Biochemist: The target is a DUF4019 domain-containing protein from a Pseudomonadota bacterium, or possibly one domain of it: MKKHTRLFVTVLTFISLSTINAQISEQSAKNISNQLFNSCEKNNYKSVADILAYHGSDESRLYKDTYNYSNSKEASDVKRFCNRLKAMIEISDSYELGKLRSRKIYGQEVKSLDVTFKSGNQKIKNKLIFIDIKGATAVYKFE

The starting design is an 88-residue minibinder: MSFSGSEDGRSEFASILRAFLEFYKKELSKEEIEALNKIIRLVENGDDLEAIEEALRELREKTNKRKVKRVVRFFEEYLSEIEEEEEE

This is the structural model for those sequences.
């Protein structure tokens, strides 16, 4: 079932490069999401910083770096991100990870994973957005 | 709802309180709903953190629902993080 297209070397190379550069399969996104939620719940903020895309004021780091937990302002941002996720988990009965989709954010193609928080018959739908940073899957945004 | 870790802590706090209210509106008493709406207003109006903390404590002490007590304690902790951010 693998890559058996006869457009073969060029197509395989392109597909392989896209796969390597994307690195973001539905399973890897779900794995990173579960790691994120677990790390946030355990207050393992250093581990969260390592997979959370930088959103601070240094524009040269946007889309290129994750957070540095040794920097106090960045540590505060990571804690706040985690506290938001912990709050959504706390106020809900459960959450469900859904489908991975490609979408555009400000003209850039990214991967989006549905996250649905549930309580009784009510649902609140959010998304985790992922980008590739230096060959690794990083969480870009929770929306 | 969206956030990136650089958004205002009060705005995020109010958003989560509204999500809690949406989830549990039909299970909460009228008094609990009113208390939550008061807390949301205090947060959105930029009132002193002490006033918000007192309103949370009043809700925690008055409610007989274990879920509400647990969630309020979580919000009290969240408020401490906002306080630390605003002190610099």
């Amino acid at each position: 079932m693998k890559k058996h297209t006869r457009l073969f070397v060029t197509v395989l190379t392109f597909i392989s490069l896209s796969t390597i550069n994307a690195q973001i399969s539905e399973q890897s996104a779900k794995n990173i999401s579960n790691q994120l939620f677990n790390s946030c719940e355990k207050n393992n903020y250093k581990s969260v910083a390592d997979i959370l895309a930088y959103h601070g004021s240094d524009e040269s780091r946007l889309y290129k770096d994750t957070y540095n937990y040794s920097n106090s302002k960045e540590a505060s941002d990571v804690k706040r991100f985690c506290n938001r996720l912990k709050a959504m988990i706390e106020i809900s009965d459960s959450y469900e990870l859904g489908k991975l989709r490609s979408r555009k954010i400000y003209g850039q193609e990214v991967k989006s994973l549905d996250v649905t928080f549930k309580s009784g018959n009510q649902k609140i739908k959010n998304k985790l957005i992922f980008i590739d940073i230096k060959g690794a899957t990083a969480v870009y945004k929770f929306e | 709802m969206s956030f990136s870790g650089s958004e205002d802590g009060r705005s995020e706090f109010a958003s989560i309180l509204r999500a809690f209210l949406e989830f549990y509106k039909k299970e909460l008493s009228k008094e609990e709903i009113e208390a939550l709406n008061k807390i949301i207003r205090l947060v959105e109006n930029g009132d002193d953190l002490e006033a918000i903390e007192e309103a949370l404590r009043e809700l925690r002490e008055k409610t007989n629902k274990r879920k509400v007590k647990r969630v309020v304690r979580f919000f009290e902790e969240y408020l401490s993080e906002i306080e630390e951010e605003e002190e610099e």

Where do they meet?

Structural biologist: The binder's first and fourth helices lie against the target's helical stretch from R80 to I91 and the strand residues around S119. All structures and binding changes here are computed, and none is confirmed by measurement.

Biochemist: How does the binder substitution F23L change binding?

Structural biologist: It boosts predicted binding and becomes the parent for the next step. In helix 1, leucine keeps most of phenylalanine's contacts, including the target's I91 and I124, drops F117 and adds a backbone hydrogen bond to S119. The binder's F75 reaches I91, although its Y24 loses hydrogen bonds. The smaller side chain may let the helices settle closer.

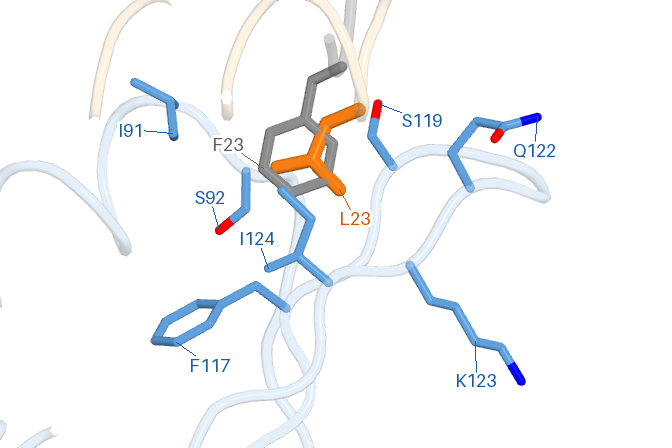
F23L, with the old side chain gray, the new one orange, and target residues including I91, S119 and I124 blue. Throughout, dashed lines are the polar contacts of just the one model drawn; the discussion ignores those that don't recur across predictions.

Biochemist: With E7K, F20Q and E85Q together, binding about matches the parent's. True or false?

Structural biologist: False; predicted binding is far worse, with no reliable pose. In the parent, loop residue E7 and helix 4's E85 engage the target's R80, while helix 1's F20 rests against I91. Making that hydrophobic contact polar could be costly, but the effects are not separated.

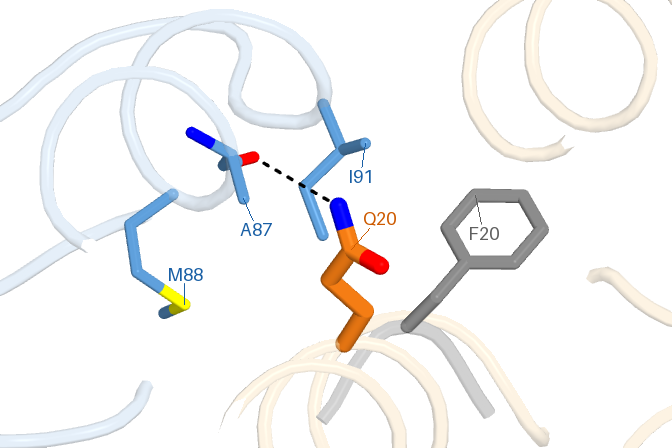
F20Q with the target's A87, M88 and I91.

Biochemist: What does F3L do to the interaction?

Structural biologist: Nothing notable is predicted, so the parent stays. This loop residue trades the target's F81, R84 and a backbone hydrogen bond with F142 for contact with H55.

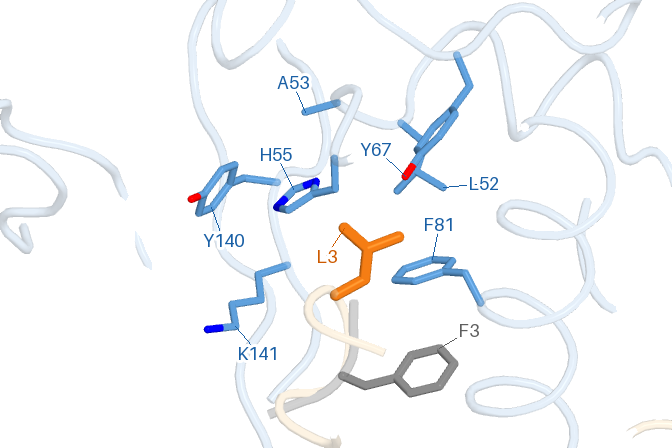
F3L with target residues including H55 and F81.

Biochemist: How about M1T?

Structural biologist: It leaves predicted binding as is. Methionine only grazes the target's N126, F142 and E143, and threonine grazes R84 and F142, so the binder's tip seems to contribute little.

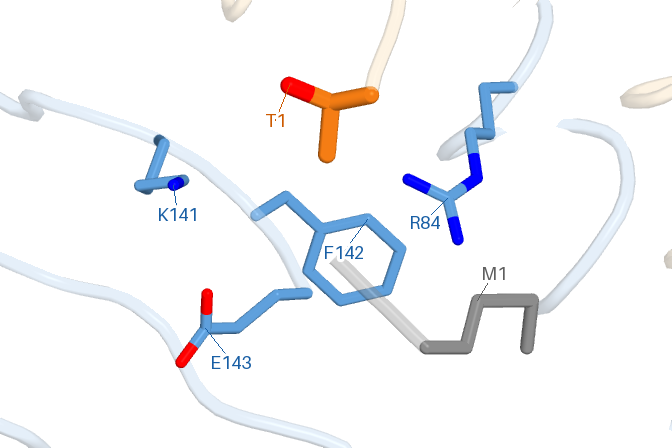
M1T near the target's R84, F142 and E143, with the old binder overlaid on the new pose.

Biochemist: Does V71I bind about as well as the parent?

Structural biologist: No; it is predicted to bind better and is carried forward. Both side chains reach from helix 4 to the target's I91, and isoleucine's extra carbon probably fills the space better. The binder's Y24 regains its hydrogen bond to I91's backbone, while its L23 loses the one to S119.

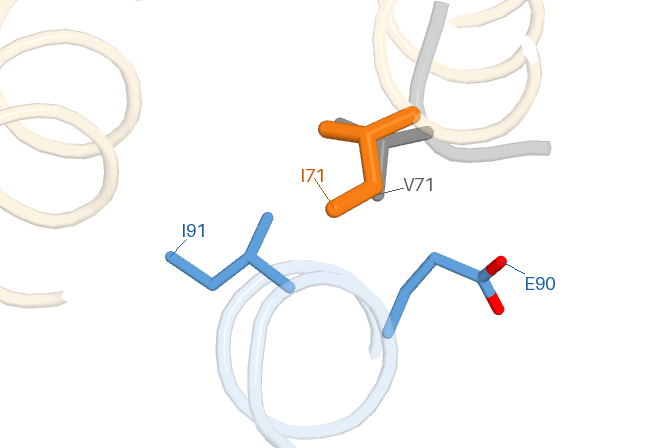
V71I with the target's E90 and I91.

Biochemist: What does D8L do?

Structural biologist: It loosens the modelled interaction and is dropped. The loop aspartate skims the target's R80, whereas leucine skims N83. The pose shifts, and the binder's E85 loses its salt bridge to R80. Such light contacts don't explain the shift.

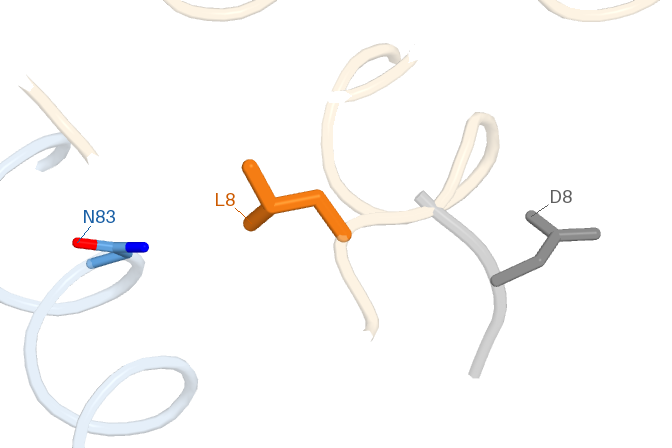
D8L near the target's N83, with the old binder overlaid on the new pose.

Biochemist: How does F3Y affect binding?

Structural biologist: Predicted binding is unchanged. Tyrosine gives up phenylalanine's contacts and merely brushes the target's H55, Y63, Y140 and K141, suggesting that this loop has no strongly preferred seat.

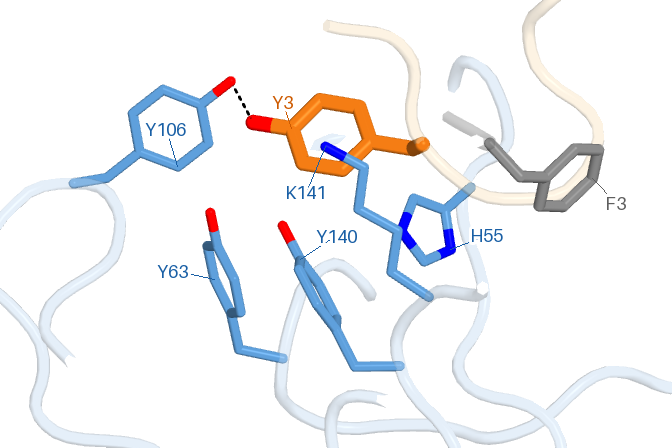
F3Y near target residues including H55, Y63 and Y140, with the old binder overlaid on the new pose.

Biochemist: E85R and the parent bind about equally. True or false?

Structural biologist: True, in the prediction. Glutamate's salt bridge with the target's R80 gives way to an arginine lying against it, despite their like charges. That bridge appears dispensable.

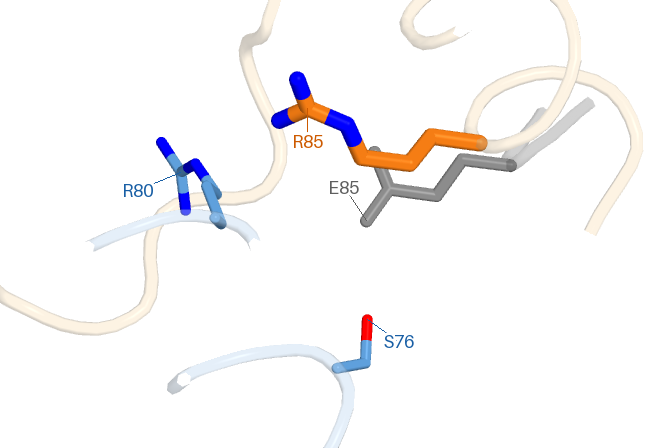
E85R with the target's S76 and R80.

Biochemist: What does E12Q do to the interaction?

Structural biologist: It tightens the predicted interaction, giving a new parent. In helix 1, glutamate simply leans on the target's R80. Glutamine keeps that contact, adds R84 and hydrogen-bonds to R80's backbone. Its amide can donate a hydrogen bond where a carboxylate cannot, which may help.

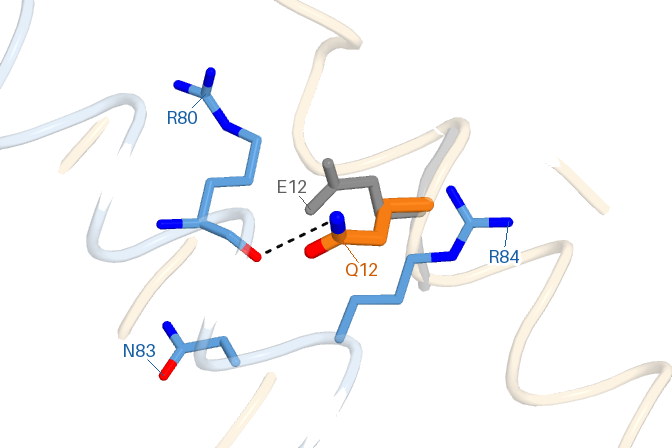
E12Q with the target's R80, N83 and R84.

Biochemist: And how does E7N change binding?

Structural biologist: It leaves computed binding where it was. The backbone hydrogen bond from this loop position to the target's R80 disappears, and asparagine finds no lasting partner, so that bond seems to matter little.

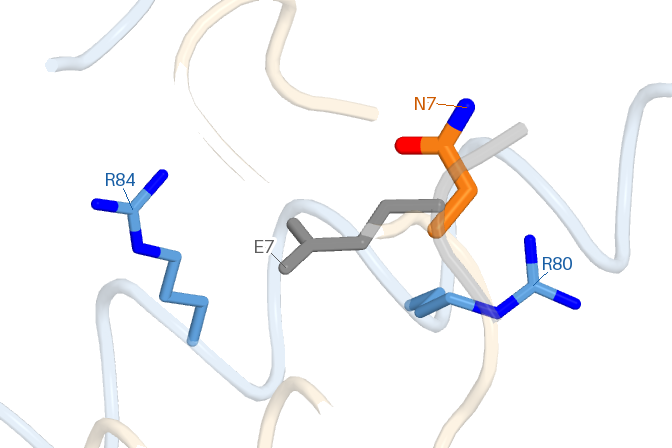
E7N with the target's R80 and R84.

Biochemist: Is E22Q about equal to the parent?

Structural biologist: Yes, as modelled, so it is set aside. This helix 1 position stays against the target's I124 and gains a hydrogen bond to K123's backbone. Losses elsewhere, at the target's R80 and Q122, may offset that.

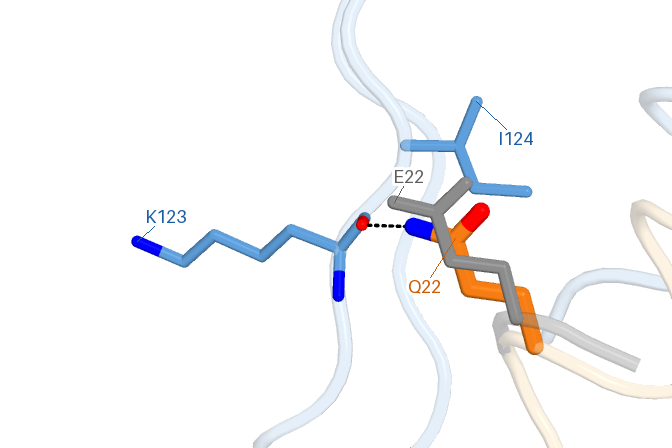
E22Q with the target's K123 and I124.

Biochemist: What do Q12D, E22Q and Y24R do together?

Structural biologist: They tighten the predicted interaction, and all are kept. D12 retains the target's R84 but lets go of R80, and Q22 again bonds to K123's backbone. R24, also in helix 1, preserves tyrosine's hydrogen bonds to the target's I91 backbone and S119, and adds a salt bridge with D93. That pairing is a plausible contributor, given that E22Q alone is neutral, but neither Y24R nor Q12D is isolated.

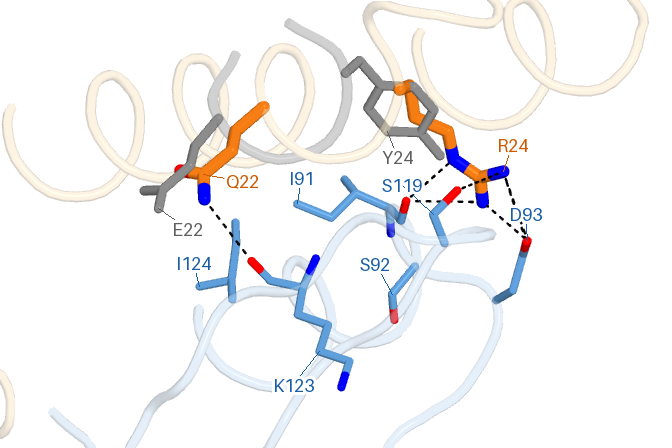
Y24R and E22Q with target residues including D93, S119 and K123.

Biochemist: How does E53N alter binding?

Structural biologist: No change is predicted. The position is in helix 3, and neither side chain holds a contact with the target.

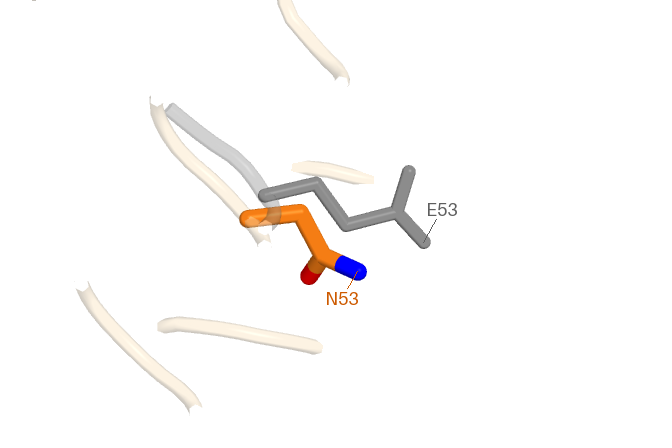
E53N, with no target residue close enough to draw.

Biochemist: R66E binds about like the parent. True or false?

Structural biologist: True, by prediction. Although it sits in helix 4, neither residue engages the target, which probably makes the charge reversal harmless.

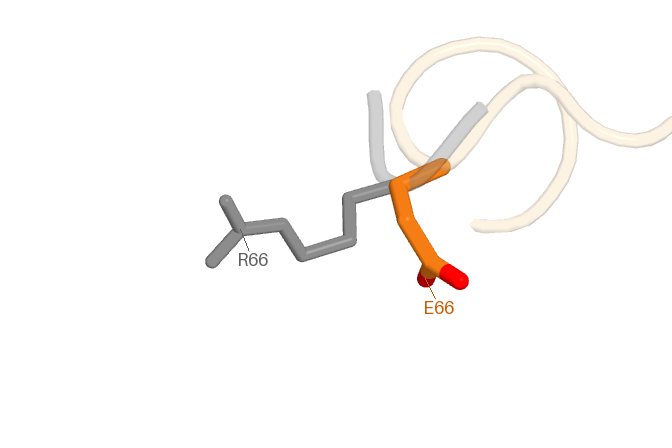
R66E, with no target residue near enough to show.

Biochemist: What does F3L do in this parent?

Structural biologist: The modelled interaction holds, and the parent stays. Phenylalanine here touches only the target's H55. Leucine adds L52 and F81 without apparent benefit.

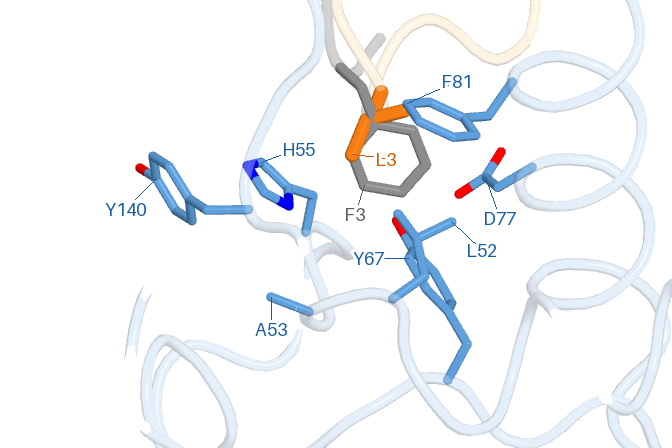
F3L with target residues including L52, H55 and F81.

Biochemist: How do R24N, L28M and F74A together change binding?

Structural biologist: They erode predicted binding and are discarded. N24 keeps the hydrogen bonds to the target's I91 and S119 but loses the D93 salt bridge. In helix 4, A74 still touches the target's E90 but cannot reach K86 and A87 as phenylalanine does. Loop position 28 makes no stable contact either way. The lost bridge, the lost packing or both could be responsible.

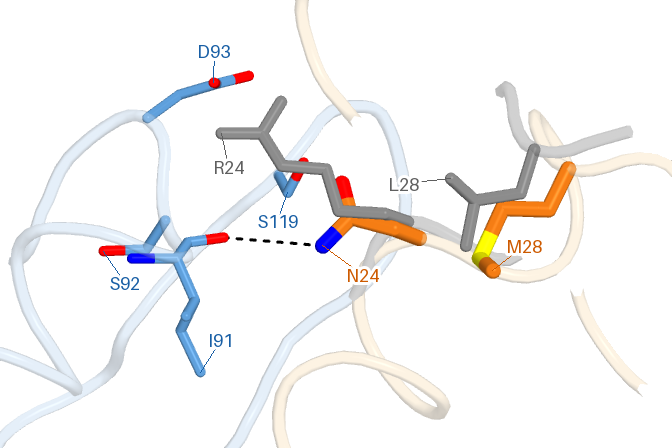
R24N and L28M with the target's I91, S92, D93 and S119.

Biochemist: Which design is best overall?

Structural biologist: The one carrying E12D, E22Q, F23L, Y24R and V71I: MSFSGSEDGRSDFASILRAFLQLRKKELSKEEIEALNKIIRLVENGDDLEAIEEALRELREKTNKRKVKRIVRFFEEYLSEIEEEEEE

It is predicted to bind far better than the start, with a confidently modelled interface.

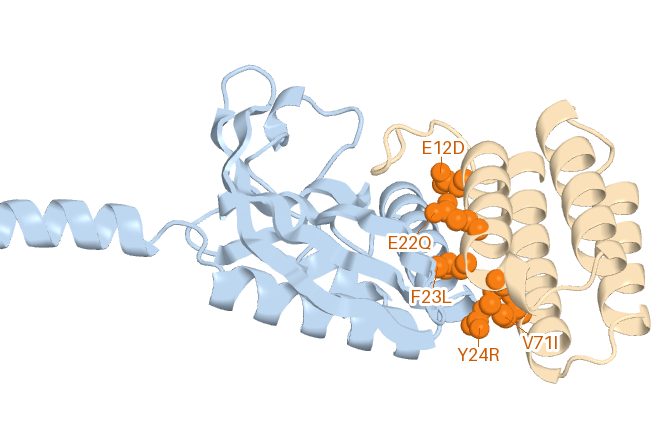
The final complex, with the target pale blue, the binder pale orange and side chains that differ from the start as orange spheres.

Biochemist: So what does this target want from a binder?

Structural biologist: The predictions favor a fitted hydrophobic cluster around the target's I91, made of the binder's F20, L23, I71 and F75. Leucine does better than phenylalanine at 23, and isoleucine better than valine at 71. The binder's I16, A19, F74 and Y78 extend the packing along the target's helix.

At the rim, the best design sets positive side chains, R24, K67 and R70, against the target's D93 and E90. Binder position 12 suits a polar residue that reaches the target's R84: glutamine improves on glutamate, and aspartate belongs to a favored combination.

The predictions argue against leucine at binder position 8 and, less directly, against making F20 polar or shrinking R24 and F74 together. The substitutions tried alone at binder positions 1, 3, 7, 22, 53, 66 and 85 offer no expected gain.